# Mutating a minibinder against a MazG domain protein

A tryptophan near the target's C-terminus offered a binder both a broad ring to pack against and a hydrogen-bond donor. The target was the MazG nucleotide pyrophosphohydrolase domain protein from Lyngbya aestuarii, and the starting design was an 85-residue minibinder with two helices. All structures and binding effects described here were inferred by computation, not observed in experiments.

Target sequence: MHEEKANQQAELGDILFTLVNLARWSELDPEAALQGTNQRFIQRFSLLEQACDRPLSDYTLEELEALWQTAKAQLAK

Starting binder: PSPEEQISQLTSQVIALLRTFVDGLEAEVMASDAAAEAAGLGPSEKEAAARRRKVIAKFADKNGPEFERKLMRLPFQIVLVRAQL

Here is the predicted structure of the unmutated complex.
């Protein structure tokens, strides 16, 4: 368990390192990009919650995916 | 399996998905850089960066929709698993 988590941590670090380098080579700002994504995520999740009339744990994965796509489409307008 | 084991399995699935997508993206950017070098082009840093942004955008347009669909189900799976804790 602890070793598996440590391995997962290292693998994630390698992926992030690659992405940061690609961003730098492309003159993109990874921190600014992440902030934009975080803002969009918060907005979409808020719409998903407003569409729910019961606890999220009562929904199936497929239902939550559908609500997410609806929220994404609503905000794209 | 226990909730902790389920979360670890989902984490491994996320990592594998990310690795595949990022490796493909890196390969496309490196191939674009290599083709420019082979053509004898010595572009400015700004020209090279713009080319890489176009490669990234094209890769995202081609591969992104399915990647996003697969990736976005995972946060919901984690929420559902944690609700069992």
């Amino acid at each position: 368990m602890h070793e598996e988590k440590a391995n997962q941590q290292a693998e994630l670090g390698d992926i992030l390192f690659t992405l940061v380098n690609l961003a730098r080579w492309s003159e993109l700002d990874p921190e600014a990009a992440l902030q934009g994504t975080n803002q969009r995520f918060i907005q979409r999740f808020s719409l998903l919650e407003q569409a729910c009339d019961r606890p999220l744990s009562d929904y199936t994965l497929e239902e939550l995916e559908a609500l997410w796509q609806t929220a994404k489409a609503q905000l794209a307008k | 399996p226990s909730p902790e084991e389920q979360i670890s399995q989902l984490t491994s699935q996320v990592i594998a998905l990310l690795r595949t997508f990022v490796d493909g993206l890196e390969a496309e950017v490196m191939a674009s850089d290599a083709a420019a070098e082979a053509a004898g082009l010595g572009p400015s840093e700004k020209e090279a960066a713009a080319r890489r942004r176009k490669v990234i955008a094209k890769f995202a347009d081609k591969n992104g929709p399915e990647f996003e669909r697969k990736l976005m189900r995972l946060p919901f799976q984690i929420v559902l698993v944690r609700a069992q804790l």

Each design was made from the incumbent, the best binder so far, and compared with it.

1. The Leu18→Gln/Glu68→Asp/Met72→Tyr/Gln77→Met variant was predicted to bind less strongly than the starting design. Originally, binder Leu18 had packed on target Ile15, Glu68 had formed a salt bridge with target Lys72, Met72 had lain against target Phe41 and Trp68, and Gln77 had met target Leu61. The variant could not be placed reliably, so its new contacts were unknown.

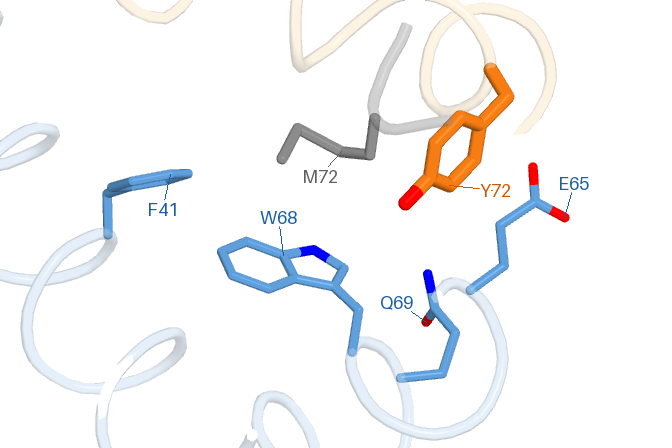
Met72→Tyr overlaid on the earlier pose near target Phe41 and Trp68, with the old side chain gray, the new one orange and target residues blue. Dashes in these pictures mark polar contacts in a single prediction; some don't hold up in repeat predictions, and the text doesn't count them.

2. Our model suggested that Glu4→Tyr/Ser8→Glu/Arg19→Tyr/Arg53→Phe hindered recognition of the target. Binder Ser8 had hydrogen-bonded to target Glu4 and Gln8, Arg19 had rested on target Ile15, and Arg53 had bonded to the backbone of target Ser26. No dependable pose emerged, but glutamate might have repelled target Glu4, and a phenylalanine side chain could not donate arginine's hydrogen bond.

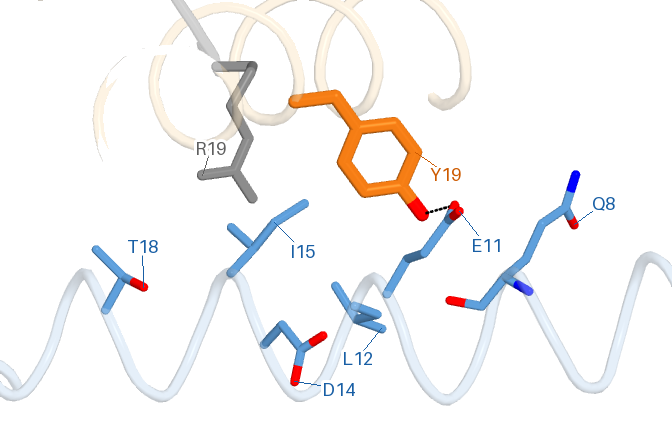
Arg19→Tyr with target Glu11, Asp14, Ile15 and Thr18.

3. Glu4→Phe/Arg19→Asn/Glu45→Asp/Arg53→Asn rendered the binder less potent in the prediction. Binder Glu4 had made no steady contact, and Glu45 had only grazed target Glu27. The two arginines were likelier sources of the loss, since asparagine might have been too short to reach their partners, although the variant's placement was uncertain.

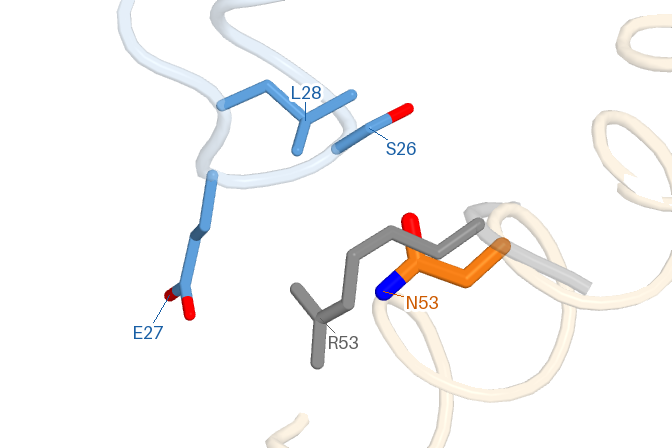
Arg53→Asn overlaid on the earlier pose beside target Ser26, Glu27 and Leu28.

4. Computed binding for Ile15→Ala/Arg19→Ile/Glu26→Asn/Ala83→Leu was weaker than for the incumbent. Binder Ile15 had packed against target Gln8 and Glu11, and Glu26 against target Thr18 and Leu22, while Ala83 had brushed target Ser57. Shorter side chains along the first helix may have covered less of the target, but there was no trustworthy pose to confirm this.

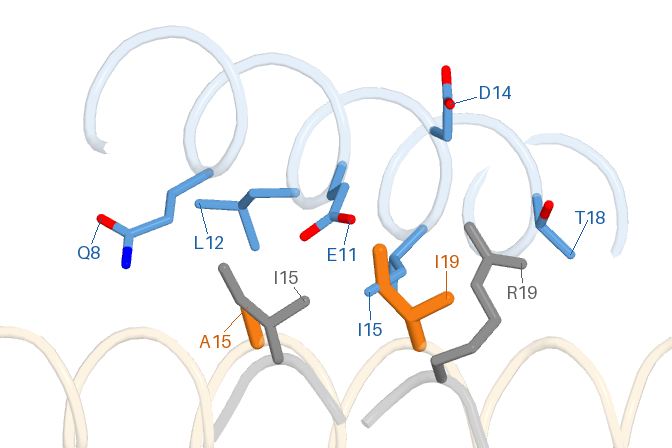
Arg19→Ile and Ile15→Ala overlaid on the earlier pose near target Gln8, Glu11 and Ile15.

5. Modelling indicated that Glu4→Gln/Leu18→Lys/Glu45→Leu/Lys46→Arg impaired recognition. Of the binder residues replaced, only Leu18 had been well engaged, against target Ile15. The new complex was not confidently placed, but bringing a charge to that hydrophobic contact was a plausible cost, because lysine gives up its surrounding water reluctantly.

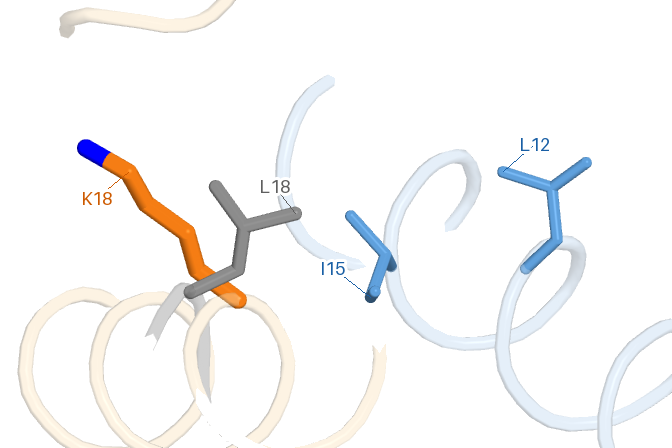
Leu18→Lys beside target Leu12 and Ile15.

6. Ala49→Leu/Ile56→Met lowered the binder's predicted potency. Binder Ala49 had sat against target Ser26 and Glu27, where a helix gave way to a loop, and Ile56 had lightly touched target Ser26 and Leu28. Leucine may have crowded the space that alanine filled, though the pose was unresolved and neither mutation was tested alone.

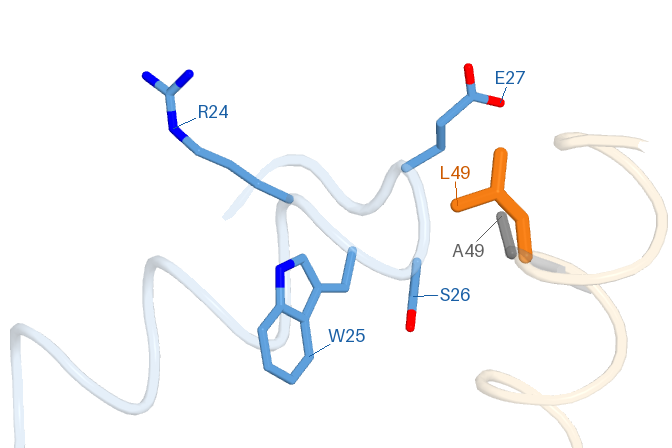
Ala49→Leu near target Trp25, Ser26 and Glu27.

7. The Ser8→Asn/Val22→Thr/Glu26→Met/Leu41→Glu variant was predicted to bind about as strongly as the incumbent. Binder Asn8 kept hydrogen bonds to target Glu4 and Gln8 but lost the backbone bond to the latter. Binder Thr22 held target Thr18 and Leu19 while releasing Ile15, and binder Met26 added target Trp25 to its packing on Thr18 and Leu22. Binder Glu41 stayed off the interface, and Leu80 gained target Leu61. Gains and losses may have cancelled, and the starting design was retained.

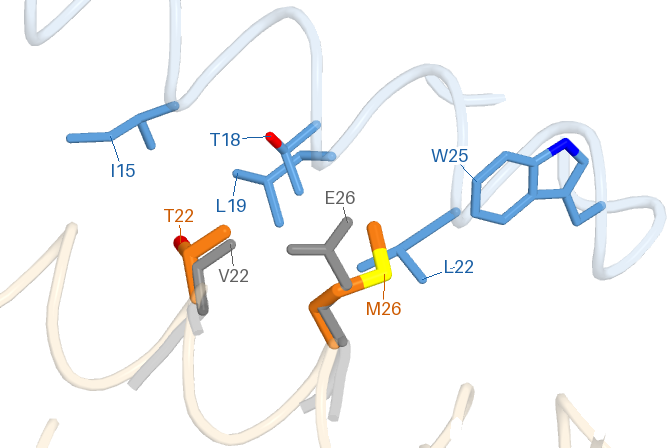
Val22→Thr and Glu26→Met with target Ile15, Thr18, Leu19, Leu22 and Trp25.

8. Our model suggested that Glu4→Leu/Ile15→Phe/Glu45→Pro/Ala83→Ser weakened recognition. A rigid ring may have fitted poorly where binder Ile15 had met target Gln8 and Glu11, and proline could have altered the start of the binder's second helix. Without a reliable structure of the complex, both ideas remained conjecture.

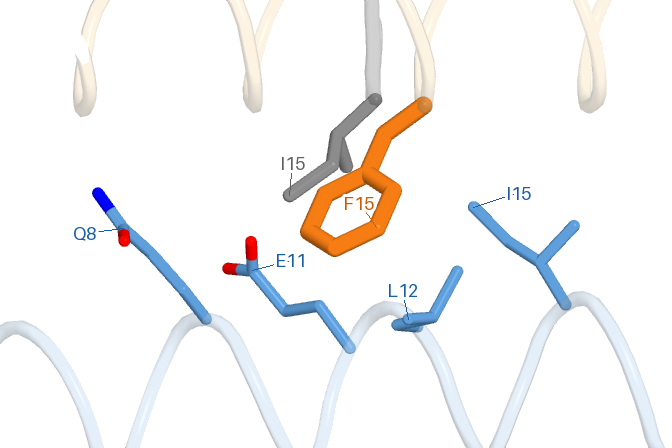
Ile15→Phe among target Gln8, Glu11, Leu12 and Ile15.

9. Lys46→Arg/Arg52→Lys made the binder less potent in the calculations. Binder Lys46 had merely skimmed target Glu27, whereas Arg52 had packed on target Trp25 and Ser26 and hydrogen-bonded to the tryptophan's backbone. The variant's contacts could not be assigned. Because net charge was unchanged, the loss may have reflected the reach and shape of arginine's flat guanidinium group.

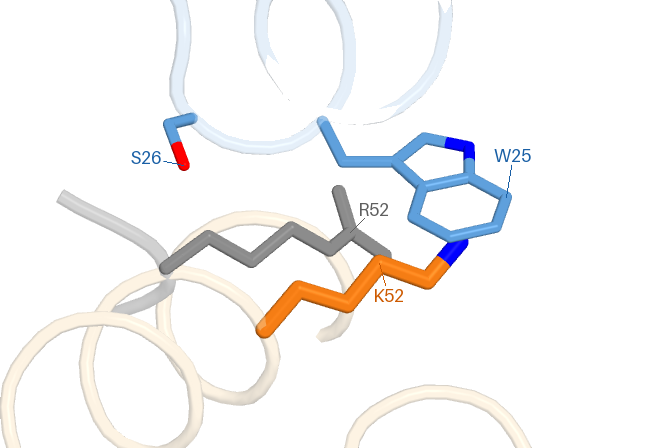
Arg52→Lys beside target Trp25 and Ser26.

10. The Thr11→Ile/Val79→Phe variant was predicted to bind more strongly than the incumbent. Binder Val79 had lacked a steady partner, but the larger phenylalanine reached target Leu56 and Ser57, and neighbouring binder Leu80 gained packing on target Leu61. Binder Ile11 only grazed target Gln8, on which threonine had packed. The added hydrophobic coverage was a plausible explanation, although the mutations were not separated. Both were carried forward in the new incumbent.

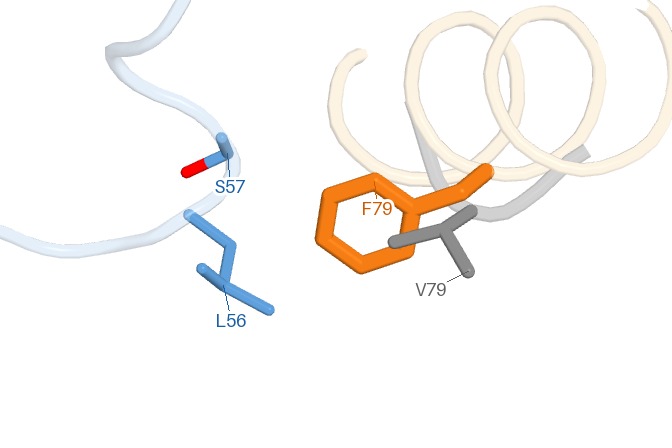
Val79→Phe with target Leu56 and Ser57.

11. Modelling suggested that Arg19→Val/Met72→Tyr/Arg73→Asn/Phe76→Ile greatly hindered recognition. Binder Met72 and Phe76 had both lain against target Trp68, with the phenylalanine also meeting target Leu48 and Leu64. Binder Arg73 had packed on target Leu61 and formed a salt bridge with target Glu65. No credible pose was found, but removing a ring and a complementary charge together may have undermined this patch.

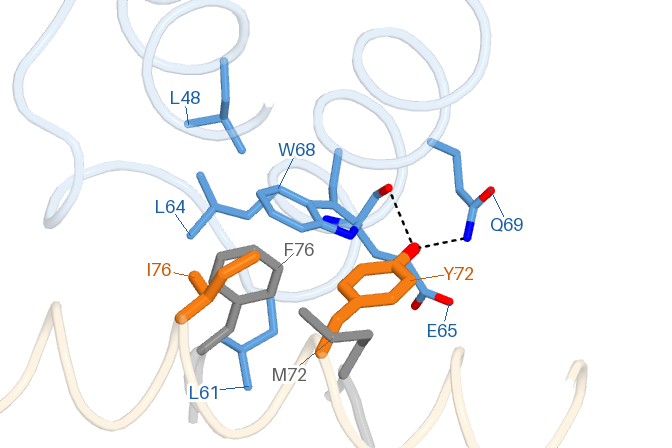
Phe76→Ile and Met72→Tyr near target Leu48, Leu64, Glu65 and Trp68.

12. Arg19→Leu/Lys46→Arg reduced the binder's expected potency. Binder Leu19 kept the packing on target Ile15 and added target Glu11, while Arg46 remained as marginal to target Glu27 as lysine had been. Elsewhere, binder Ser8 lost a hydrogen bond to target Gln8, and Val22 lost target Ile15. A local gain thus seemed to come at the expense of the first helix's overall fit.

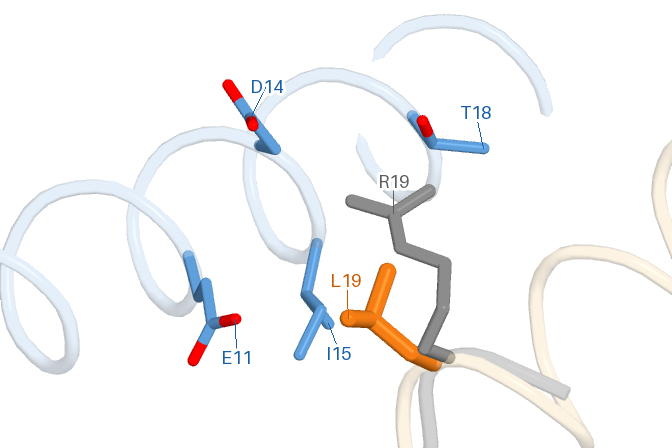
Arg19→Leu with target Glu11, Asp14, Ile15 and Thr18.

13. Computed binding for Val22→Thr/Glu26→Met/Ser44→Thr/Pro75→Leu was far stronger than for the incumbent. Binder Thr22 again kept target Thr18 and Leu19 but not Ile15. The flexible, nonpolar Met26 extended to target Trp25, which binder Met30 ceased to contact. Binder Glu68 gained a hydrogen bond to target Trp68, and Met72 regained target Phe41. Neither Thr44 nor Leu75 of the binder steadily touched the target, although removing proline might have made the second helix more regular. Design 7 had carried the mutations at 22 and 26 in different company without benefit, so their contacts alone did not explain the gain. All four mutations passed into the new incumbent.

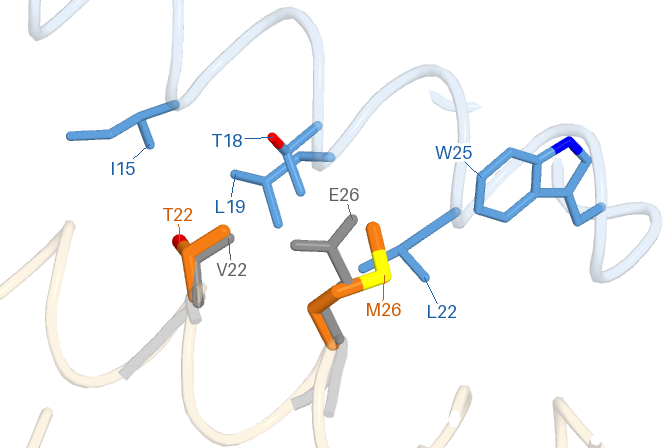
Val22→Thr and Glu26→Met beside target Thr18, Leu19, Leu22 and Trp25.

14. Our model suggested that Ser8→Thr/Ala49→Ser/Ile56→His/Met72→Ile hindered recognition. Binder Ser49 added a hydrogen bond to target Glu27, and His56 bonded to target Ser26 while packing on target Leu22 and Leu28. However, binder Thr8 kept only the backbone bond to target Gln8, and Ile72 lost target Phe41. Binder Glu68 exchanged its bond to target Trp68 for a salt bridge with target Arg44. The new contacts apparently did not repay those lost.

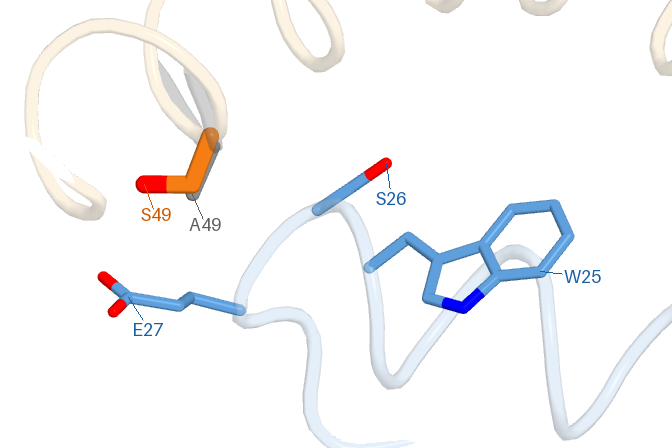
Ala49→Ser near target Trp25, Ser26 and Glu27.

15. Arg19→Ala/Arg52→Lys/Arg53→Glu/Arg73→Thr rendered the binder far less potent in the prediction. In the incumbent, Arg19, Arg53 and Arg73 had formed salt bridges with target Glu11, Glu27 and Glu65, respectively. The variant had no well-defined placement, but removing or reversing those charges probably spoiled the match to an acidic surface.

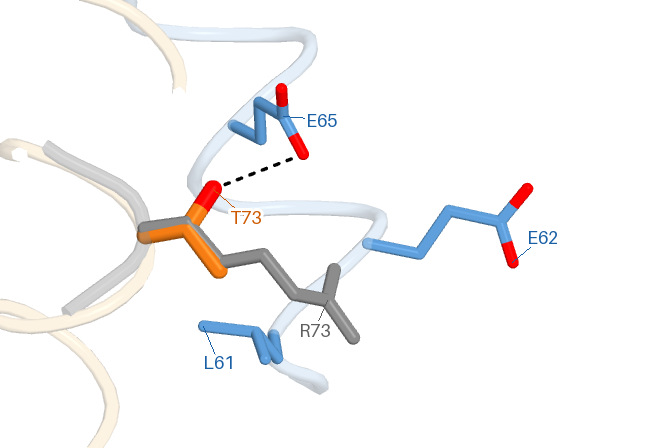
Arg73→Thr with target Leu61, Glu62 and Glu65.

16. The Arg73→Glu/Phe76→Ala/Gln77→Glu/Phe79→Val variant was predicted to bind far less strongly than the incumbent. Binder Glu73 put a like charge beside target Glu65 in place of a salt bridge, and binder Arg69 paired with that target glutamate instead. Binder Ala76 gave up target Leu64 and Trp68, Glu77 scarcely reached target Leu61, and Val79 lost target Leu56 and Ser57. Repulsion and lost packing probably both contributed.

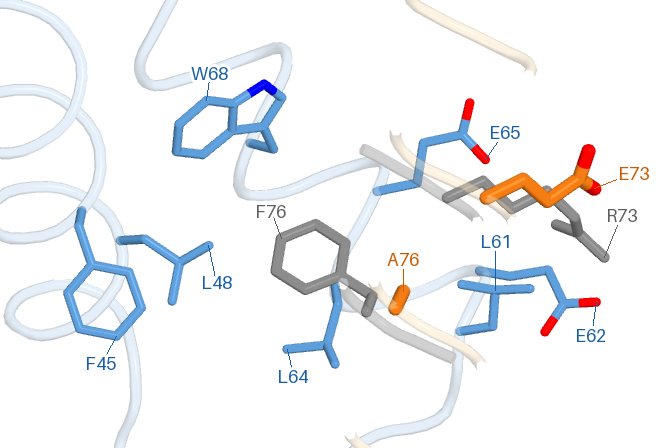
Phe76→Ala and Arg73→Glu among target Leu61, Leu64, Glu65 and Trp68.

17. Modelling indicated that Ala49→Ile/Arg52→His/Met72→Ile/Arg73→Tyr severely impaired recognition. Binder Ile49 retained alanine's partners, and His52 kept the backbone bond to target Trp25 but no longer packed on it. Binder Ile72 again lost target Phe41, while Tyr73 preserved packing on target Leu61 without the salt bridge to target Glu65. The last three replacements each did only part of the original job, and the deficits may have accumulated.

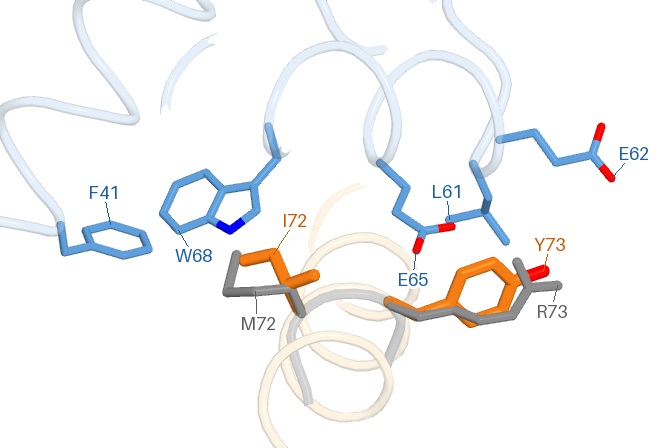
Arg73→Tyr and Met72→Ile near target Phe41, Leu61, Glu65 and Trp68.

18. Ile56→Tyr/Met72→Leu/Arg73→Lys/Leu80→Tyr sharply lowered the binder's predicted potency. Binder Tyr56 found no steady partner, and Leu72 traded target Phe41 for Glu65. Binder Lys73, despite its charge, made only glancing contact with target Leu61 and Glu65. Binder Tyr80 kept target Ser57 but lost Leu61 and Leu64, and binder Phe76 left target Trp68. This patch appeared to depend on side-chain shape as well as charge and hydrophobicity.

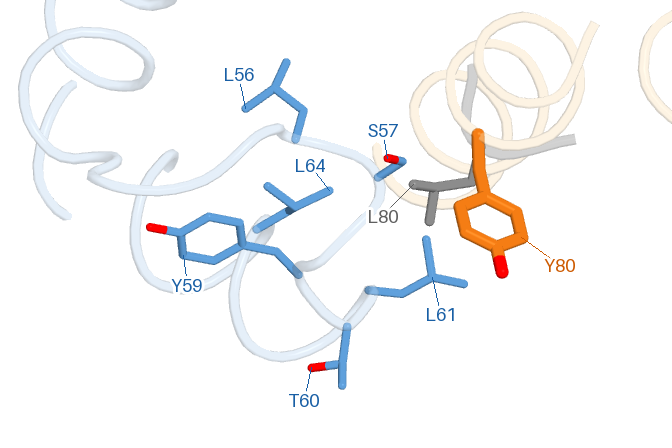
Leu80→Tyr with target Leu56, Ser57, Leu61 and Leu64.

The best overall was design 13, which carried Thr11→Ile/Val22→Thr/Glu26→Met/Ser44→Thr/Pro75→Leu/Val79→Phe. It was predicted to bind far better than the starting design, and its interface was modelled with confidence.

Final binder: PSPEEQISQLISQVIALLRTFTDGLMAEVMASDAAAEAAGLGPTEKEAAARRRKVIAKFADKNGPEFERKLMRLLFQIFLVRAQL

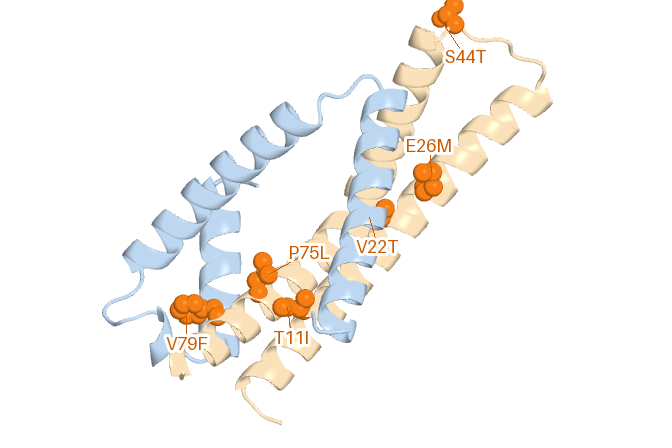
The final complex, with the target pale blue, the binder pale orange and side chains that differed from the start as orange spheres.

The predictions favored a binder that covered the target's hydrophobic patches and met nearby glutamates with arginines, although mutations always came in groups and individual preferences remained inferences. On the binder's first helix, this meant small polar Ser8 and Ser12 at target Gln8, nonpolar Ile15, Leu18, Leu25 and Val29 along the target helix, and Arg19 at target Glu11. Binder Thr22 and Met26 fitted the stretch from target Thr18 to Trp25.

On the binder's second helix, the predictions favored a small Ala49, with Arg52 and Arg53 bonding to the backbone of target Trp25 and Ser26. Farther along, hydrophobic Met72, Phe76, Phe79 and Leu80 covered target Phe41, Leu56, Leu61, Leu64 and Trp68. Binder Glu68 and Arg73 paired with target Lys72 and Glu65, and the best design had leucine rather than proline at 75. The changes to avoid, according to the predictions, were replacing the interface arginines, even with lysine, shrinking the binder's Phe76 or Phe79, exchanging its Met72, making its Leu18 polar, and placing acidic side chains opposite the target's glutamates.